# Binding an iron-only hydrogenase system regulator

A lysine near the end of a helix marks this site on the iron-only hydrogenase system regulator from Marinilabilia. Both chains of the starting antibody Fv reach toward it. All structures and binding effects here come from computer prediction, with no laboratory testing.

Target sequence: MAKINEHIIGIHVEDRFDEAQQVQEILTRYGCSIKTRLGLHNTNGNNCSQGGIIILQLIPDNEKAQLLINAMKKLEGVEVKEMVF

Starting Fv: VH: DVQLQESGPSLVKPSQTLSLTCSVTGDSISGRFWSWIRKFPGNRLEYMGYVNNSRYPYYNPSLKSRISITRDTSKNQYYLDLNSVTTEDTATYYCANIIEGYWGQGTLVTVSA VL: DIVLTQSPATLSVTPGNSVSLSCRASQSVLFMFHWYQQKSHESPRLLIKYGKTLASGIPSRFRGRGRGTRFRLSINSVETEDFGMYFCQQALGENETFGGGTKLEIK

H: and L: mark the binder's heavy and light chains, each numbered sequentially; unprefixed residues belong to the target. That lysine is K74. Each variant applies its swaps to the reference, the best design so far, initially the starting Fv.

## 1. H:R55→Y/L:S28→I

H:R55, in CDR-H2, grazes V84, and the backbone of L:S28, in CDR-L1, hydrogen-bonds to R29. Is this pair of swaps neutral for binding?

Prediction: No, it is detrimental. The tyrosine packs against E82 and V84, and the backbone bond survives. However, framework residue L:R67 loses its salt bridge to E25, which may outweigh new CDR-H2 bonds to N70 and K73.

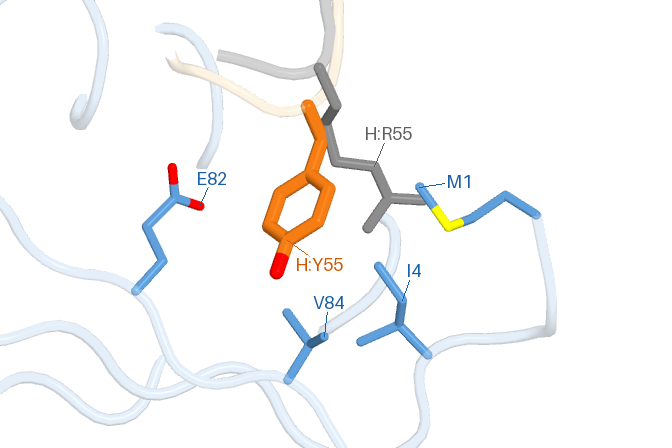
H:R55→Y near E82 and V84, with the old side chain gray, the new one orange and target residues blue. In every panel, a dashed line is a polar contact in that particular model; the text goes by what most predictions agree on, which may be fewer bonds.

## 2. L:Q27→D/L:L30→Q/L:K49→N/L:Y50→Q

L:Q27 brushes R29, L:L30 rests against E25 and R29, L:K49 pairs with E76, and L:Y50 bonds to the K74 backbone. Would the variant bind better or worse?

Prediction: Much worse, with no reliable binding pose. Removing two packing-capable side chains and a salt bridge together may be too much.

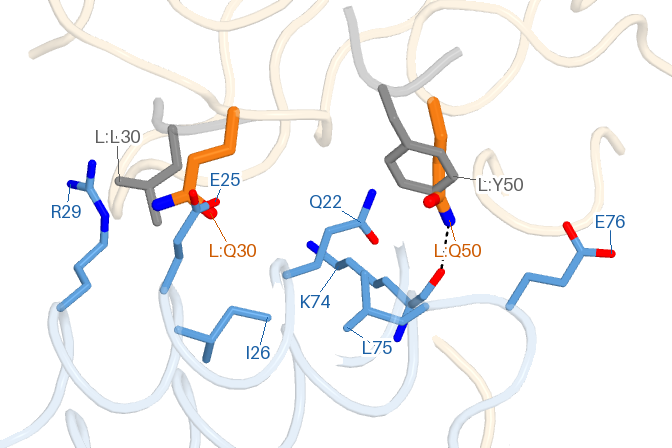
L:L30→Q and L:Y50→Q with E25, R29, K74 and E76.

## 3. H:R32→Q/H:Y50→K/L:Q27→W/L:Y50→H

H:R32 and L:Y50 hydrogen-bond to the backbone of K73 and K74 respectively. H:Y50 bonds to N70, and L:Q27 skims R29. Do these swaps undermine what the reference does well?

Prediction: Yes, severely. The model cannot place the Fv confidently, so no contacts are available to identify a culprit.

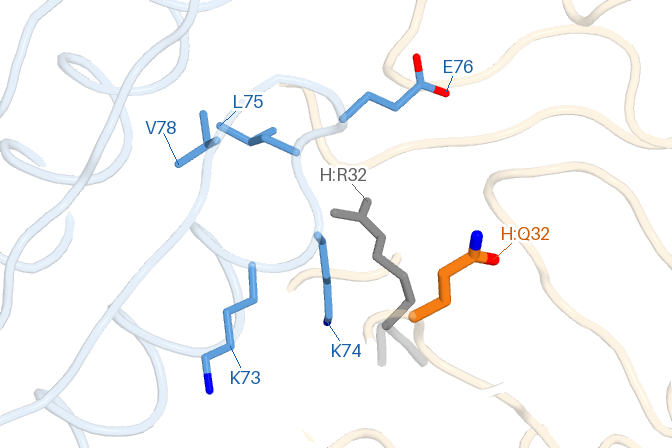
H:R32→Q near K73 and K74, overlaid on the earlier design's pose.

## 4. H:N52→D/L:T53→R

H:N52 only grazes N70, while L:T53, in CDR-L2, has no lasting contact. Are these swaps neutral?

Prediction: No, they are beneficial, and this becomes the reference. H:D52 forms a salt bridge with K73. L:R53 bridges to D18 and E76 and packs against F17. Each new charge meets an opposite one, which probably explains the gain, though their shares cannot be separated.

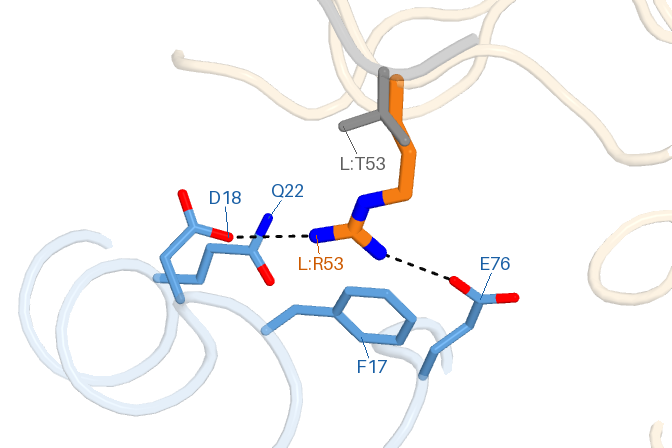
L:T53→R with F17, D18 and E76.

## 5. H:F33→W/H:Y58→G/L:F31→I/L:K49→R

H:F33 lies against K73 and K74, and H:Y58 brushes N70. L:F31 nestles among Q22, E25, I26 and L75, while L:K49 pairs with E76. Is binding likely to get better or worse?

Prediction: Far worse. The tryptophan keeps its packing and the arginine its salt bridge, but L:I31 reaches only Q22. That thinner contact is a plausible cause.

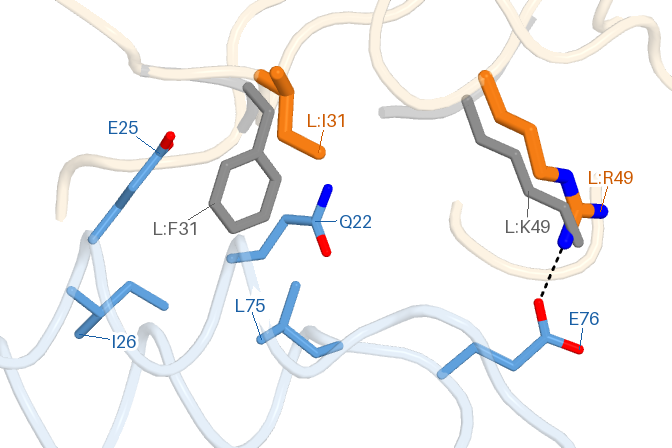
L:F31→I and L:K49→R with Q22, E25, I26, L75 and E76.

## 6. L:F31→Y/L:E96→F

L:F31 covers the patch around I26, and L:E96, in CDR-L3, forms a salt bridge with K74. Does this pair weaken the reference's hold?

Prediction: Yes, drastically, leaving no dependable pose. Phenylalanine cannot balance the charge of K74, and the tyrosine's added hydroxyl might also fit poorly.

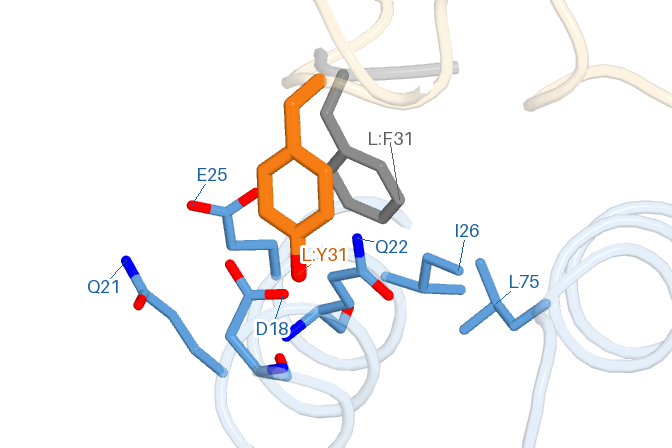
L:F31→Y near Q22, E25 and I26, overlaid on the earlier design's pose.

## 7. H:I99→W/L:E94→W

H:I99, in CDR-H3, packs against K74. L:E94 touches L67 and sits near the like charge of E63. Are the two tryptophans neutral for binding?

Prediction: No, they hurt. H:W99 still meets K74, and L:W94 packs on E63 and L67. Elsewhere, L:M32 loses L75 and L:R53 loses its D18 bridge, suggesting that the bulk shifts the fit.

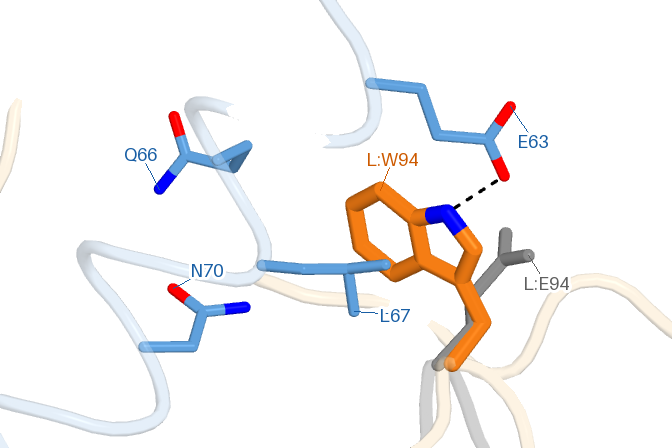
L:E94→W with E63, L67 and N70.

## 8. H:N53→D/H:I98→L/L:A91→S

Neither heavy-chain residue holds a steady contact, and L:A91 bonds to K74 through its backbone. Would this variant bind better or worse?

Prediction: Better, so it is the new reference. L:S91 keeps the bond, the L:G93 backbone adds another to K74, and L:E94 bonds to N70, although L:L92 slips off Y30. The benefit seems indirect, perhaps from CDR-L3 settling differently.

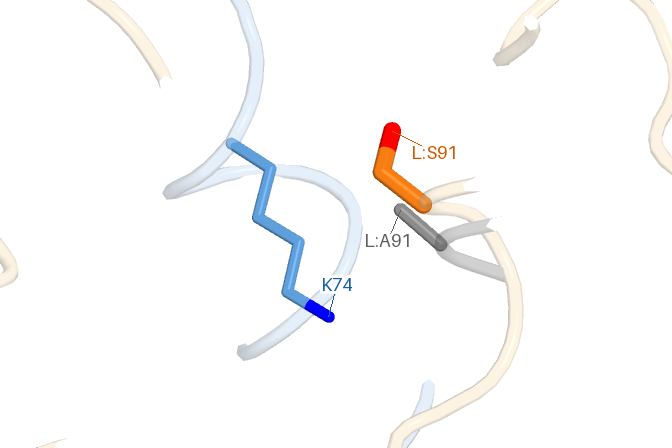
L:A91→S beside K74.

## 9. H:D52→T/L:L30→Y/L:K49→Y/L:E96→Q

H:D52, L:K49 and L:E96 form salt bridges with K73, E76 and K74 respectively. L:L30 leans on E25 and R29. Do these swaps undercut the reference?

Prediction: Yes, badly, and no convincing pose emerges. Neutralizing three paired charges at once is the likely reason.

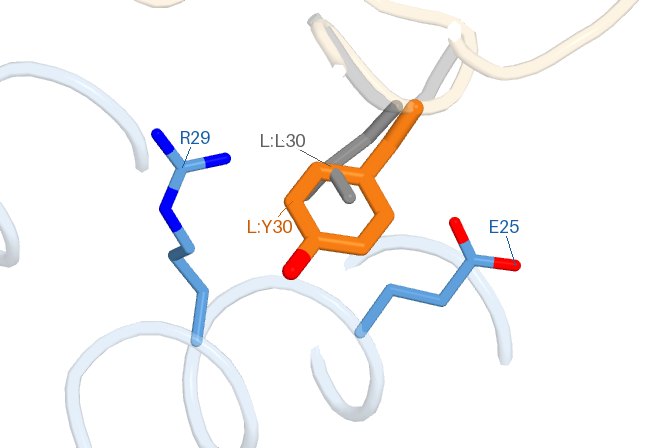
L:L30→Y near E25 and R29, overlaid on the earlier design's pose.

## 10. L:S28→N/L:L30→D/L:F31→T/L:S91→I

L:S28 skims R29, L:L30 and L:F31 cover the helix around E25, and the L:S91 backbone holds K74. Is this set neutral?

Prediction: No, it is detrimental. L:T31 hydrogen-bonds to Q22 and E25, L:N28 bonds to R29, and L:I91 retains the K74 bond. L:D30 pairs with R29 but sits close to acidic E25, while L:Y50 trades its bonds to K74 and E76 for E19. The repulsion or that shift could be responsible.

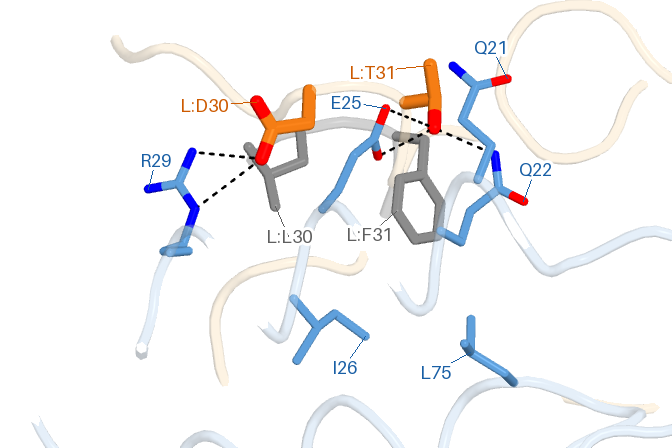
L:F31→T and L:L30→D with Q22, E25 and R29.

## 11. H:Y50→V/L:S91→F

H:Y50 hydrogen-bonds to N70, and the L:S91 backbone to K74. Does binding come out better or worse?

Prediction: Neither, it should be similar, and the reference stays. The valine loses N70, while L:F91 keeps the backbone bond and adds packing on K74. The effects may cancel, or both may be small.

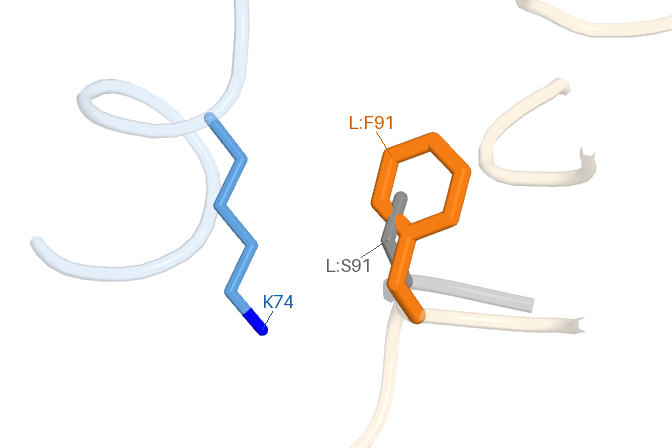
L:S91→F beside K74.

## 12. H:Y56→F/L:Q27→Y/L:Y50→E/L:R53→Y

H:Y56 grazes M1, and L:Q27 grazes R29. L:Y50 bonds to the backbone of K74 and E76 and packs on L75 and E76, while L:R53 bridges D18 and E76. Do these swaps undermine the reference?

Prediction: Yes, heavily. L:E50 bonds only to Q22 and L:Y53 only to D18, and the CDR-L3 bonds gained in variant 8 disappear. Adding an acid and removing a base probably suits this acidic patch poorly.

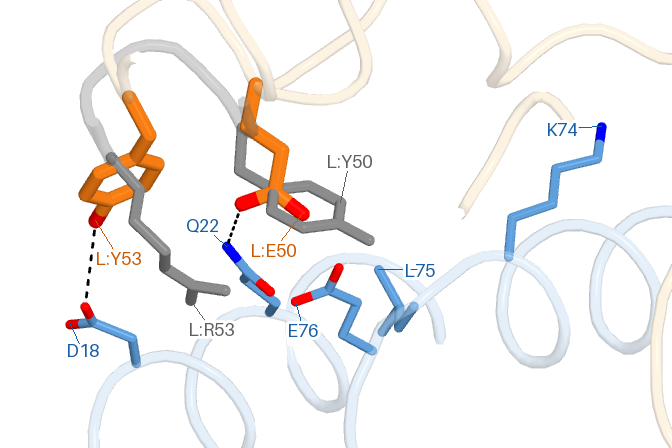
L:Y50→E and L:R53→Y with D18, Q22 and E76.

## 13. L:R53→Y/L:S91→T/L:L92→Y/L:E96→R

L:R53 pairs with D18 and E76, L:S91 and L:E96 hold K74, and L:L92 lightly touches R29, Y30 and A71. Is this combination neutral?

Prediction: No, it is very damaging, with no trustworthy pose. An arginine at L:96 would be expected to repel K74, and L:Y53 cannot form salt bridges.

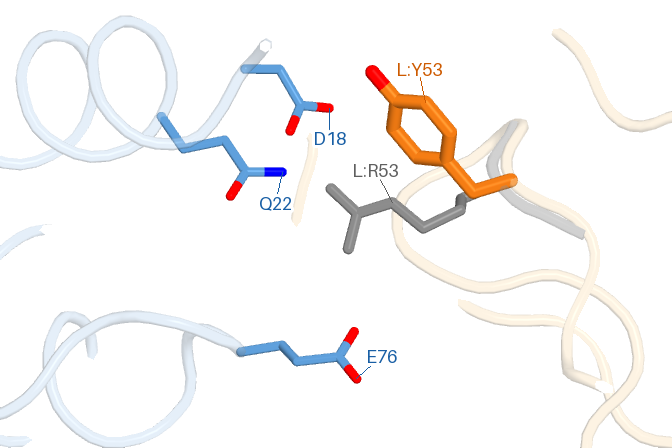
L:R53→Y near D18 and E76, overlaid on the earlier design's pose.

## 14. H:F33→V/L:S28→L/L:F31→I/L:R53→K

H:F33 packs against K73, L:S28 brushes R29, L:F31 spans Q22, E25, I26 and L75, and L:R53 bridges D18 and E76. Would binding be better or worse?

Prediction: Worse, apparently. H:V33 hardly reaches K73, L:I31 keeps only Q22, and L:K53 pairs only with E76. L:S91 also loses its K74 bond. These modest losses probably add up.

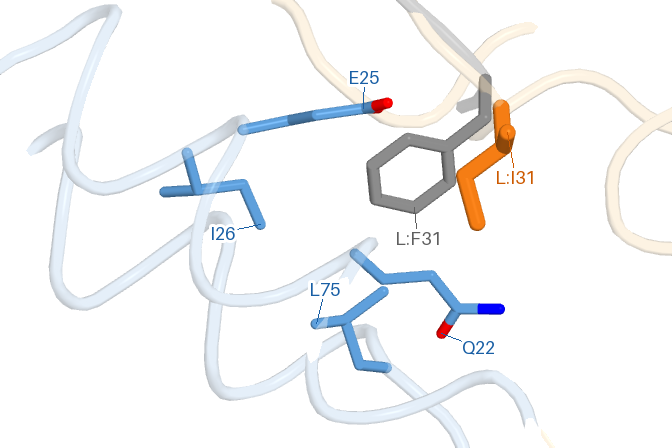
L:F31→I with Q22, E25, I26 and L75.

## 15. H:S54→V/H:E100→K/L:F31→I/L:E94→S

H:S54 grazes K73, and H:E100 lies near the like charge of E76. L:F31 fills its usual patch, while L:E94 touches L67 and bonds to N70. Do these swaps erode the reference's grip?

Prediction: Yes, they weaken it. H:K100 finds no partner, L:S94 loses the N70 bond, and L:I31 again meets only Q22. Relieving the repulsion at E76 seemingly cannot compensate.

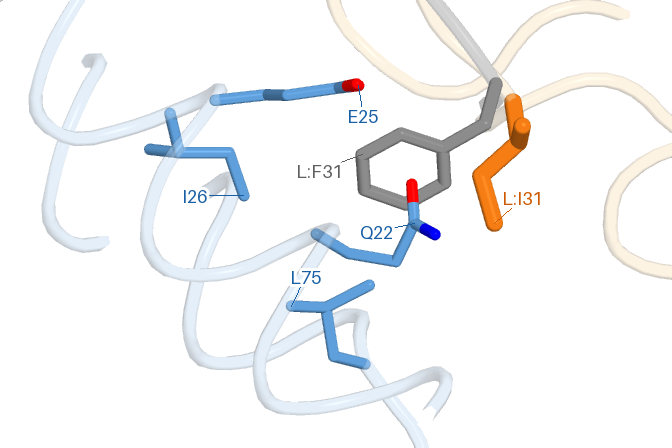
L:F31→I with Q22, E25, I26 and L75.

## 16. H:D52→N/L:R53→T/L:S91→A/L:E96→D

H:D52 pairs with K73, and L:R53 with D18 and E76. L:S91 and L:E96 both hold K74. Are these swaps neutral?

Prediction: No, they are harmful. L:D96 and L:A91 still engage K74, but the salt bridges from variant 4 and the bonds from variant 8 vanish. Undoing those gains is the simplest explanation.

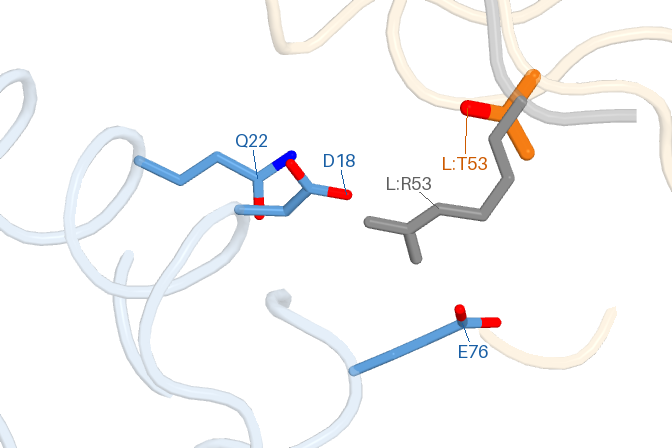
L:R53→T with D18, Q22 and E76.

## 17. H:F33→I/H:P57→I/H:I99→V/L:E94→D

H:F33 rests on K73 and H:I99 on K74, while H:P57 has no steady contact. L:E94 touches L67 and bonds to N70. Would this variant bind better or worse?

Prediction: Better, and it takes over as the reference. H:I33 and H:V99 preserve the packing. The shorter L:D94 keeps N70 and forms a salt bridge with K74, while H:D53 and H:S54 now engage K73. Fuller pairing of both lysines likely helps.

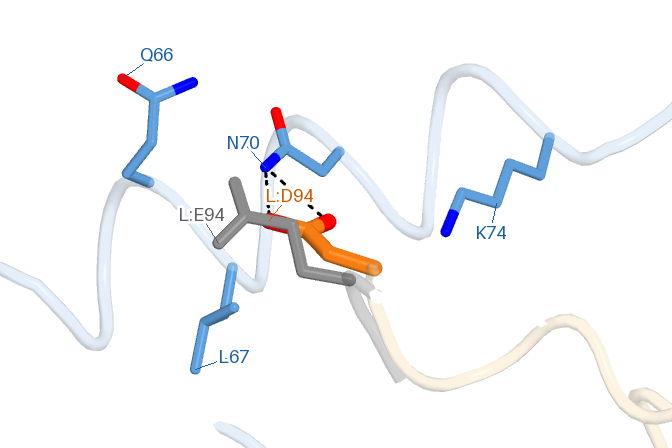
L:E94→D with L67, N70 and K74.

## 18. H:G31→R/H:Y58→F/H:G101→D/L:F31→T

None of the three heavy-chain residues has a lasting contact. L:F31 packs among Q22, E25, I26 and L75. Do these swaps undermine the reference?

Prediction: No, they build on it and are carried forward. L:T31 hydrogen-bonds to Q22 and E25, and H:R32 gains bonds to the backbone of E76 and V78. These may outweigh the loss of the L:Y50 bond to K74 and the L:R53 contacts with F17 and E76. Threonine also appeared in the weaker variant 10, so its surroundings seem to matter.

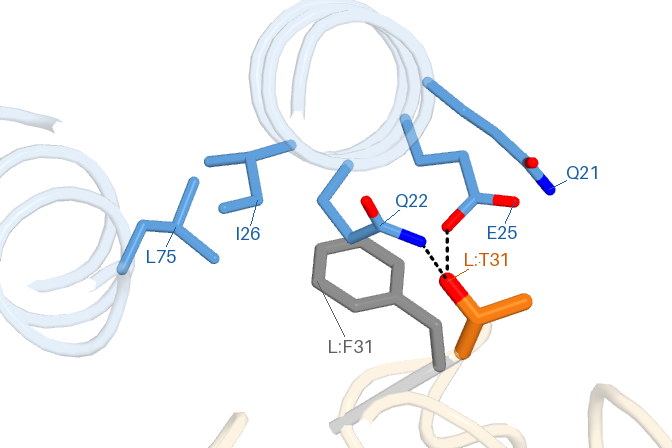
L:F31→T with Q22, E25, I26 and L75.

## What the target wants

Variant 18, which inherits the swaps of variants 4, 8 and 17, is the overall best. It has a confidently modelled interface and is predicted to bind far better than the start.

Final Fv: VH: DVQLQESGPSLVKPSQTLSLTCSVTGDSISRRIWSWIRKFPGNRLEYMGYVDDSRYIFYNPSLKSRISITRDTSKNQYYLDLNSVTTEDTATYYCANLVEDYWGQGTLVTVSA VL: DIVLTQSPATLSVTPGNSVSLSCRASQSVLTMFHWYQQKSHESPRLLIKYGKRLASGIPSRFRGRGRGTRFRLSINSVETEDFGMYFCQQSLGDNETFGGGTKLEIK

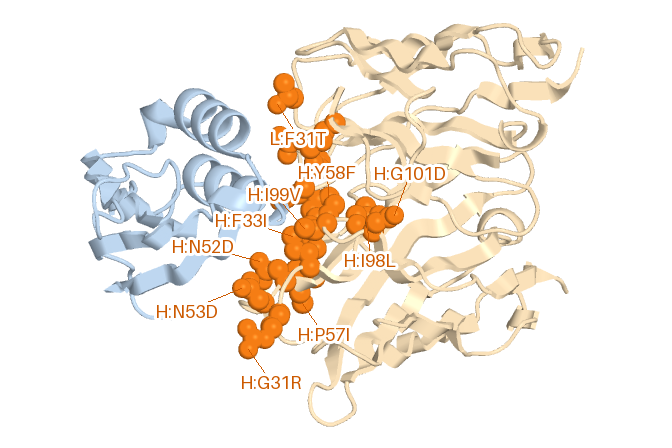
The whole final complex, target pale blue and binder pale orange, with side chains that differ from the start as orange spheres.

The predictions favor surrounding K74 with an acid at L:96, backbone bonds from L:91 and L:93, and compact hydrophobic packing from H:33 and H:99. Nearby, K73 suits aspartates at H:52 and H:53, and N70 suits an aspartate at L:94.

The acidic side of the site favors bases: L:R53 for D18, L:K49 for E76 and L:R67 for E25. Leucine at L:30 and tyrosine at L:50 supply packing, while H:R32 bonds to the target backbone. At L:31, the models accept a broad phenylalanine or, in a suitable setting, a hydrogen-bonding threonine.

They disfavor isoleucine at L:31, losing the acid at L:96, replacing L:R53 or L:Y50, and putting tryptophans at both H:99 and L:94. Because every variant combines swaps, these preferences for individual positions remain inferences.